# Mutations in a minibinder against a heterodisulfide reductase subunit A-like protein

The target was a bacterial heterodisulfide reductase subunit A-like protein, possibly a single domain of it.

Target sequence: MAEQTLPRFIQCMCRGDCPGFTQLNVWSLVNYVRNELDVEYTIVHPQLCVDDGDRFWQDLAKPGLTYVVGGCDPKMQRKMYKDAMAAVGADFDQQVVALDLRNMPTEEAMQKVAAALEKLSSSTS

Starting binder sequence: GKKIKIKDIKVNKEYKEAFDYIFEELEKQGIIVDKIKSSVLLKKMKDYSLLIMMFRDINDNKYVLRFIEDKDGNLIFLN

Co-folded model of the target and the binder:
């Protein structure tokens, strides 16, 4: 019998001063996701691409779970996170749905996250 | 060990003022938060939200602070 697990949503703030996020209210997005969509939890992290990002992934990442990550360029996310995840037996390519949420208003980001979660739910049912 | 104390906080739609207050209260208690080594977990429960602050201080000591956010917007410290 297959067990269902909910994806987790993780949002990078890019220190709160990235020009690509000036249209995005991170807290409105996170509150929408945790209150209206099916996720296990949401996390806001100030900047996942620095040293604490490695420790964050090494503390959090577990094999077999799905992480939807809102942030910058998915290729950059992969470059920056894959080794930290691999160190604990996780796999970025199998487990992370990386979303580029730059240069869009909050409502568009909400729709993009919702679409990603809907696609994941359809694939596992 | 020394117990951390945080008074109840009224939270509006954005948590910035609440986090600024918490960081200032931690500093008064001898803990200087390294803000780039912090994260906030939010999880919706049936009648409240769980808010967990996970951070390190400037000496790289790890902390976990747990709060409940009630329906009226009060953030209540649990540790």

All structures and outcomes here came from a prediction model, and real binding may differ.

## The first strand and the helix

Step 1 made Ser38Glu in the binder's first strand, where the serine grazed target His45, Pro46 and Asp52. Predicted affinity fell relative to the parent, the best design so far, and the mutation was discarded. Glutamate made the same marginal contacts, so it probably brought a negative charge near Asp52 with nothing in return.

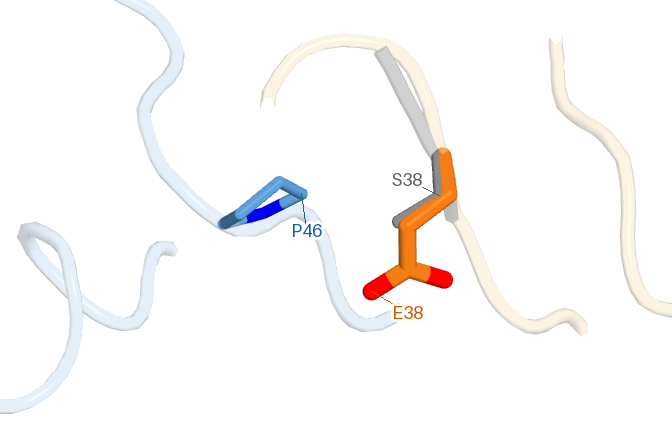
Ser38Glu beside target Pro46, with the old side chain gray, the new one orange and target residues blue, as in all close-ups. Each close-up shows one of several predicted models, with close polar atoms joined by dashes; the text goes by what most predictions agree on, which may be fewer bonds.

Step 2 made Tyr15Met in the binder's helix. The tyrosine rested against target Trp27 and hydrogen-bonded to target Arg34. The variant was predicted to bind more tightly and became the parent. Methionine kept the Trp27 contact without the hydrogen bond; binder Ser49 also lost its bond to Arg34, and binder Lys44 its packing against target Asn35. These losses do not explain a gain, though a flexible side chain may have fitted the tryptophan more easily.

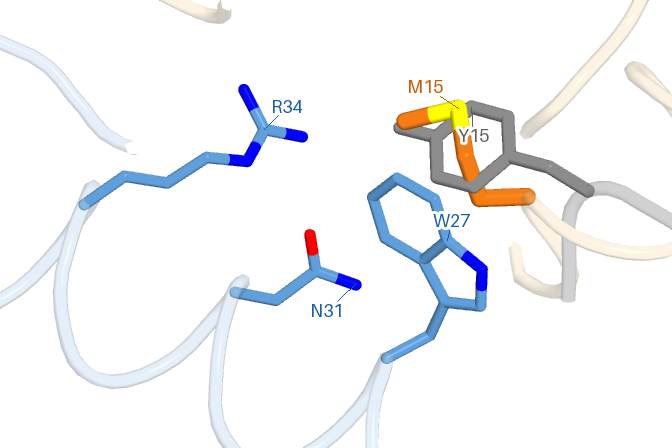
Tyr15Met with target Trp27, Asn31 and Arg34.

Step 3 introduced Lys44Tyr, replacing a first-strand lysine that hydrogen-bonded to the backbone of target Asn35. The predicted loss was large, and the parent was retained. The model could not place this variant on the target with confidence, so its contacts were unknown. A rigid ring may have been unable to reach the backbone as the slender lysine did.

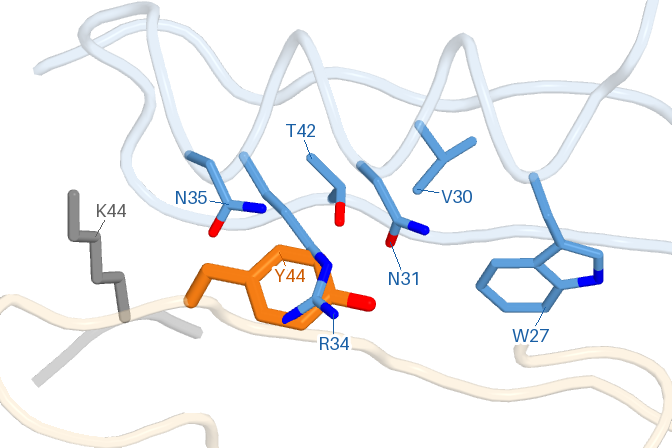
Lys44Tyr, laid onto the parent's pose, with target Trp27, Val30, Asn31, Arg34, Asn35 and Thr42.

In step 4, Lys37Leu changed a loop residue that lay against target Asp52 and near the like charge of target Arg55. Predicted affinity fell sharply, and the lysine stayed. Leucine still touched Asp52, while binder Leu42 lost contact with target Trp27. Placing a hydrophobic group beside a carboxylate probably cost more than relieving the repulsion from Arg55 returned.

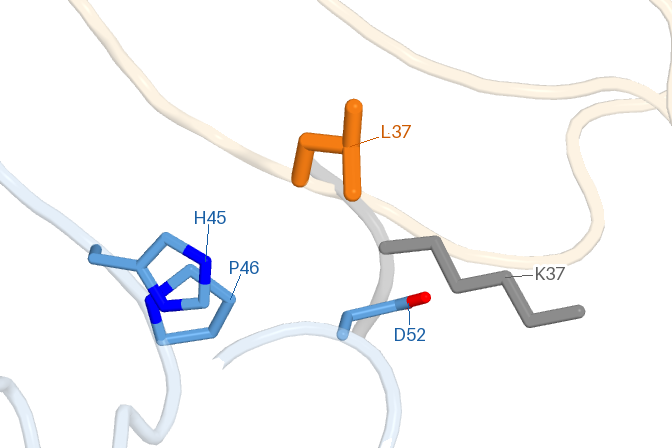
Lys37Leu with target His45, Pro46 and Asp52.

## The paired strands and target Arg34

Step 5 combined Leu41Phe, Leu42Phe and Glu69Thr. Binder Leu41 contacted target Tyr41 and Ile43. Binder Leu42 lay against target Trp27 and Arg34 and paired through its backbone with target Thr42, while Glu69, in the third strand, formed a salt bridge with Arg34. The combination ranked lower and was dropped. Both phenylalanines preserved the leucines' contacts, and Phe42 added target Val30, but Thr69 made no lasting contact and binder Ile36 left target Pro46. The missing salt bridge was a plausible cause, although no mutation was tested alone.

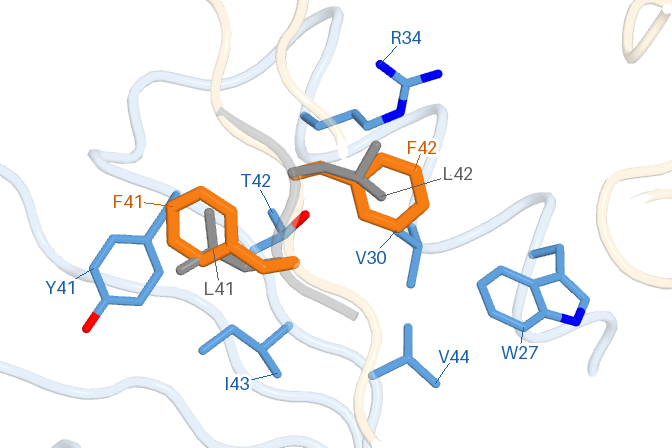
Leu42Phe and Leu41Phe with target Trp27, Val30, Arg34, Tyr41, Thr42, Ile43 and Val44.

Step 6 paired Leu42Tyr with Glu69Asp, again changing the leucine beside target Trp27 and Arg34 and the glutamate bridged to Arg34. This was predicted to impair binding severely and was not kept. Asp69 maintained the salt bridge, and Tyr42 held the backbone pairing and the Arg34 contact but exchanged Trp27 for Val30. Both variants with a ring at position 42 had thus ranked lower, which suggested limited room there, though the shorter acid could also have contributed.

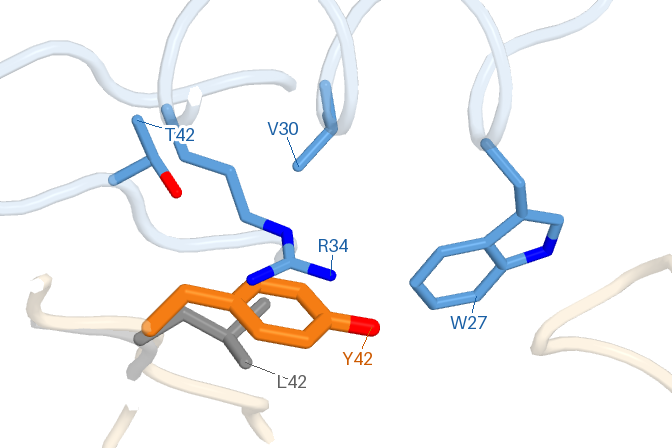
Leu42Tyr with target Trp27, Val30, Arg34 and Thr42.

## The loop and neighboring contacts

Step 7 brought together Met15Val, Lys37Asn and Ser38Asn. On the target, the methionine touched Trp27, the lysine sat by Asp52 and Arg55, and the serine skimmed Val44, His45, Pro46 and Asp52. Predicted affinity was essentially unchanged, so the parent stood. Val15 kept Trp27, Asn37 kept Asp52, and Asn38 settled against Pro46, while other contacts came and went. The contrast with Lys37Leu suggested that polarity mattered more than charge at position 37, unless the accompanying mutations masked a loss.

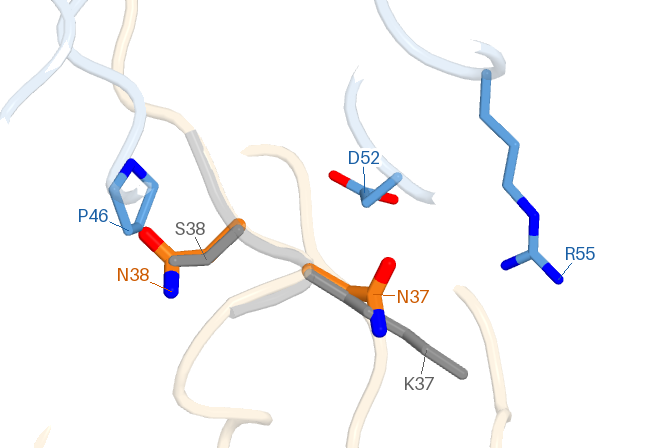
Ser38Asn and Lys37Asn with target Pro46, Asp52 and Arg55.

Step 8 comprised Phe19Ser, Ser39Arg and Asp60Lys. Phe19 in the helix lay against target Trp27, Ser39 in the first strand touched target His45, and Asp60 in the third strand formed a salt bridge with target Arg55. The variant was predicted to bind far more weakly and was rejected. Arg39 gained salt bridges to target Asp52 and Asp59 and contact with target Phe56, but neither Ser19 nor Lys60 engaged the target consistently. Losing a hydrophobic partner for Trp27 and reversing a charge near Arg55 may have outweighed the new bridges, or arginine itself may have fitted poorly.

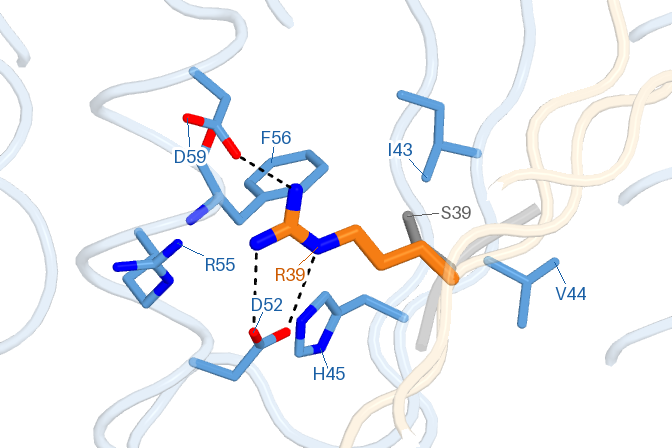
Ser39Arg with target Ile43, Val44, His45, Asp52, Arg55, Phe56 and Asp59.

Step 9 made Ile36Tyr, Leu42Ser and Asp60Gln. Ile36, in the loop, contacted target Arg15, Pro46 and Gln47; Leu42 touched target Trp27 and Arg34; and Asp60 bridged to target Arg55. The design ranked level with the parent and was not adopted. Tyr36 retained only Arg15 and Gln60 lost the salt bridge, whereas Ser42 kept the backbone pairing and hydrogen-bonded to Arg34. Binder Lys13 and Met15 also gained contacts with Arg34, and Glu14 with target Asn31. These may have offset the losses, but neither the leucine nor the Asp60 bridge appeared indispensable.

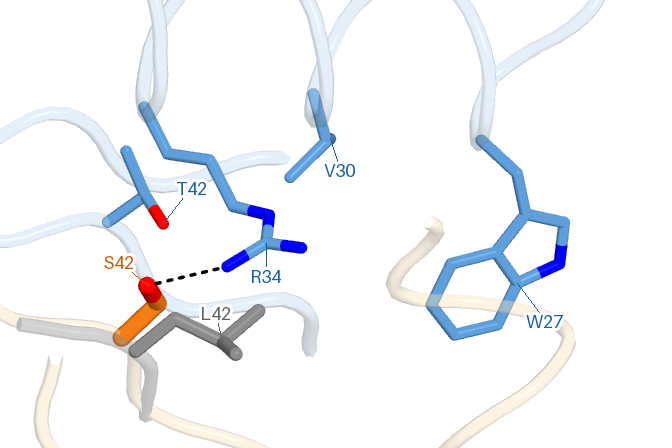
Leu42Ser with target Trp27, Val30, Arg34 and Thr42.

Step 10 tested Ile36Thr alone, replacing the side chain that met target Arg15, Pro46 and Gln47. There was no clear predicted gain or loss, and isoleucine remained. Threonine only brushed target His45, Pro46 and Asp52, implying that the isoleucine's packing contributed little.

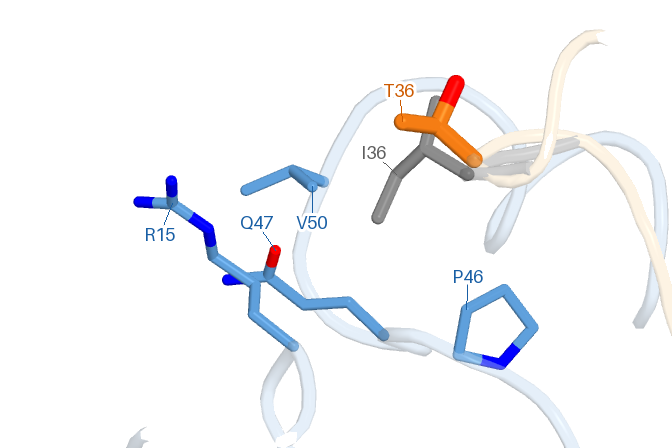
Ile36Thr with target Arg15, Pro46, Gln47 and Val50.

## Along the first strand

In step 11, Lys43Leu replaced a lysine that formed a salt bridge with target Glu40. Predicted affinity fell, and the mutation was set aside. Leucine made only glancing contact with target Glu40 and Tyr41. Binder Lys44 also lost its hydrogen bond to target Asn35, and Leu42 its contact with target Trp27, so the salt bridge probably helped secure this end of the strand.

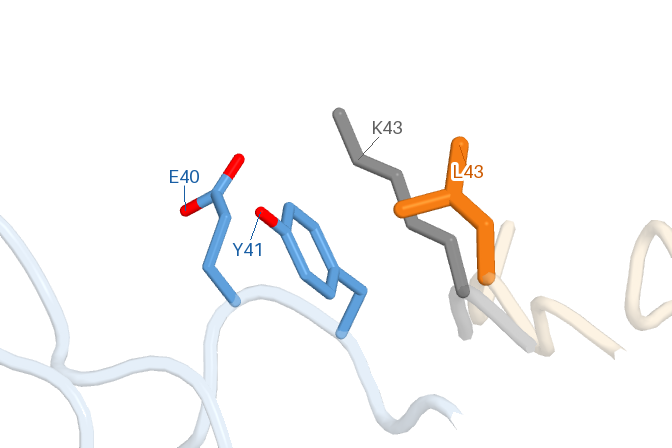
Lys43Leu with target Glu40 and Tyr41.

Step 12 made Ser38Tyr, at the serine that lightly touched target Val44, His45, Pro46 and Asp52. The mutation was predicted to improve binding and was carried forward. Tyr38 lay against Pro46 and made a backbone hydrogen bond with His45, while binder Ile36 and Ser39 gave up their contacts with Pro46 and His45, respectively. Aromatic rings stack well on proline, and this one probably covered surface that serine, glutamate and asparagine could not.

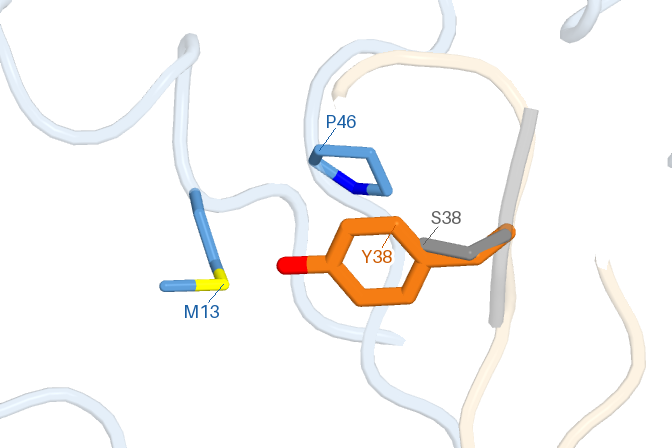
Ser38Tyr with target Met13 and Pro46.

Step 13 combined Lys37Phe, Ser39Glu and Arg56Met. Lys37 lay by target Asp52 and Arg55, Ser39 now touched target Phe56, and Arg56 in the second strand rested against Arg55 despite their like charges. A large predicted loss followed, leaving the parent in place. Phe37 stayed against Asp52, and Met56 had no persistent contact. Glu39 kept Phe56 and bridged to Arg55 but approached the negative Asp52, and binder Asp60 lost its own bridge. A hydrophobic residue at position 37 was a likely contributor, given step 4, although the effects could not be separated.

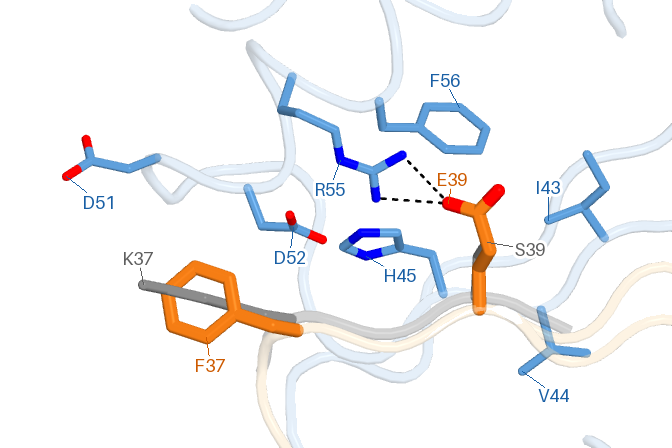
Ser39Glu and Lys37Phe with target Ile43, Val44, His45, Asp51, Asp52, Arg55 and Phe56.

## Around target Trp27

Step 14 introduced Lys16Tyr in the helix, where the lysine just reached target Trp27. Predicted affinity held steady, and the mutation was not retained. The tyrosine contacted both Trp27 and target Met13, so extra packing here did not by itself bring a benefit.

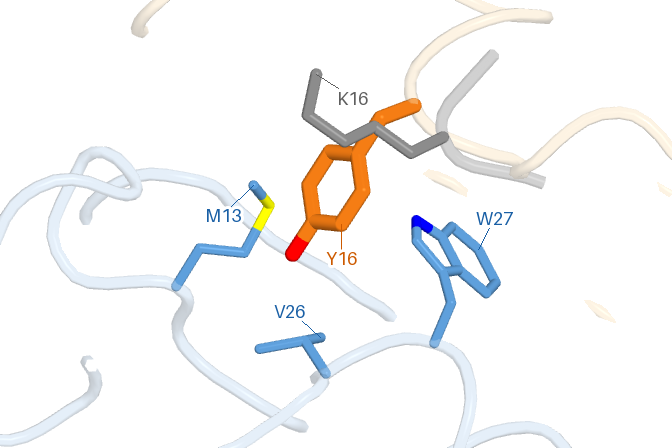
Lys16Tyr with target Met13, Val26 and Trp27.

Step 15 paired Phe19Ile with Lys35Arg. The phenylalanine rested on target Trp27, and the loop lysine grazed target Pro46. This variant ranked higher and became the parent. Ile19 touched Trp27 only lightly, as Arg35 did target Arg15 and Pro46. Elsewhere, binder Arg56 and Lys62 gained salt bridges to target Asp52 and Asp59, respectively. The mutated residues' own contacts did not explain the gain, which may have reflected a small shift in how the binder sat.

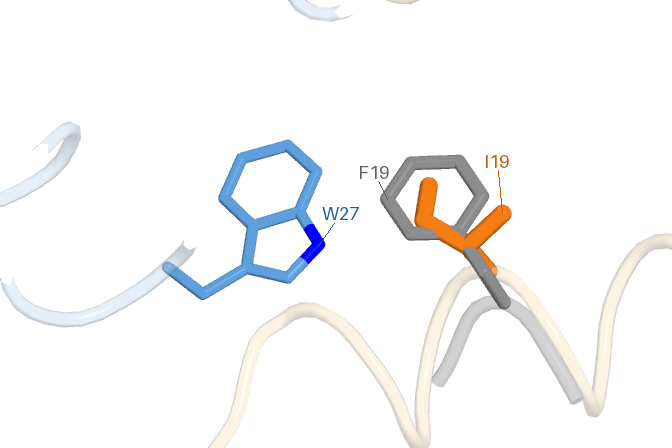
Phe19Ile with target Trp27.

Step 16 made Glu14Arg, Tyr38Trp and Leu41Tyr. Glu14 had no stable contact, Tyr38 engaged target His45 and Pro46, and Leu41 lay against target Tyr41 and Ile43. Predicted affinity rose, and all three mutations were kept. Arg14 likewise had no stable contact, and the binder's new Tyr41 retained the leucine's partners. Trp38 lacked the His45 hydrogen bond but spanned target Met13, Trp27, Val44 and Pro46. Binder Ser39 lost target Phe56, Leu42 lost Trp27, and Arg56 lost its bridge to Asp52. The broad hydrophobic reach of Trp38 was the likeliest source of the gain, but it was not tested alone.

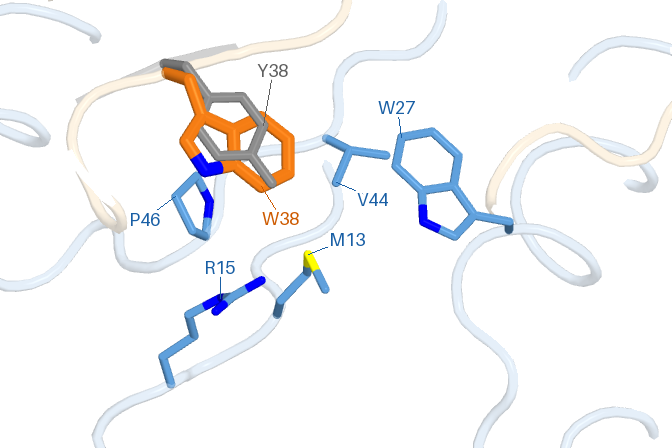
Tyr38Trp with target Met13, Arg15, Trp27, Val44 and Pro46.

## The resulting interface

The best design overall came from step 16 and differed from the start by Glu14Arg, Tyr15Met, Phe19Ile, Lys35Arg, Ser38Trp and Leu41Tyr. It was predicted to bind far more tightly than the starting design, with a confidently modelled interface.

Final binder sequence: GKKIKIKDIKVNKRMKEAIDYIFEELEKQGIIVDRIKWSVYLKKMKDYSLLIMMFRDINDNKYVLRFIEDKDGNLIFLN

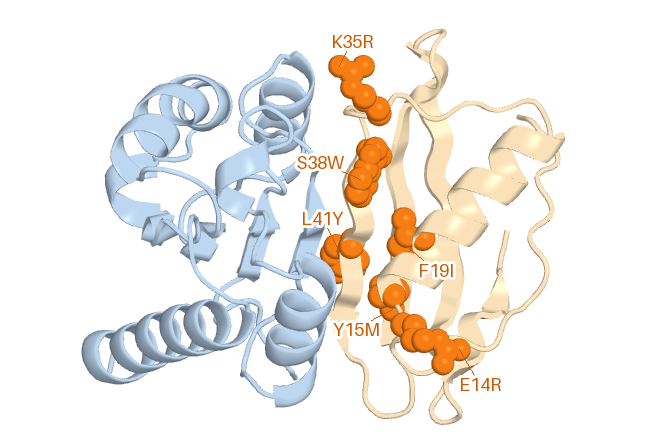
The final complex, with the target pale blue, the binder pale orange and side chains that differ from the start shown as orange spheres.

The predictions favored a binder strand paired with the target's, through the backbones of binder Val40 and Leu42 and target Val44 and Thr42. Beside it, target Trp27 was covered by binder Met15, Lys16, Ile19, Trp38 and Val40. Position 38 favored a large aromatic side chain against target Pro46, and position 15 favored methionine over tyrosine. Position 19 accommodated isoleucine, position 41 accepted leucine or tyrosine, and positions 16 and 36 tolerated change.

Around this core, the predictions favored keeping binder Lys43 for target Glu40, Lys44 for the backbone of target Asn35, and a polar residue at position 37 beside target Asp52. Keeping Glu69 for target Arg34 was also consistent with them, though it was never changed alone. They argued against a hydrophobic residue at 37, glutamate at 38, leucine at 43 and tyrosine at 44. Less certainly, because the evidence came from combined mutations, they disfavored rings at 42, long charged side chains at 39, serine at 19 and lysine at 60.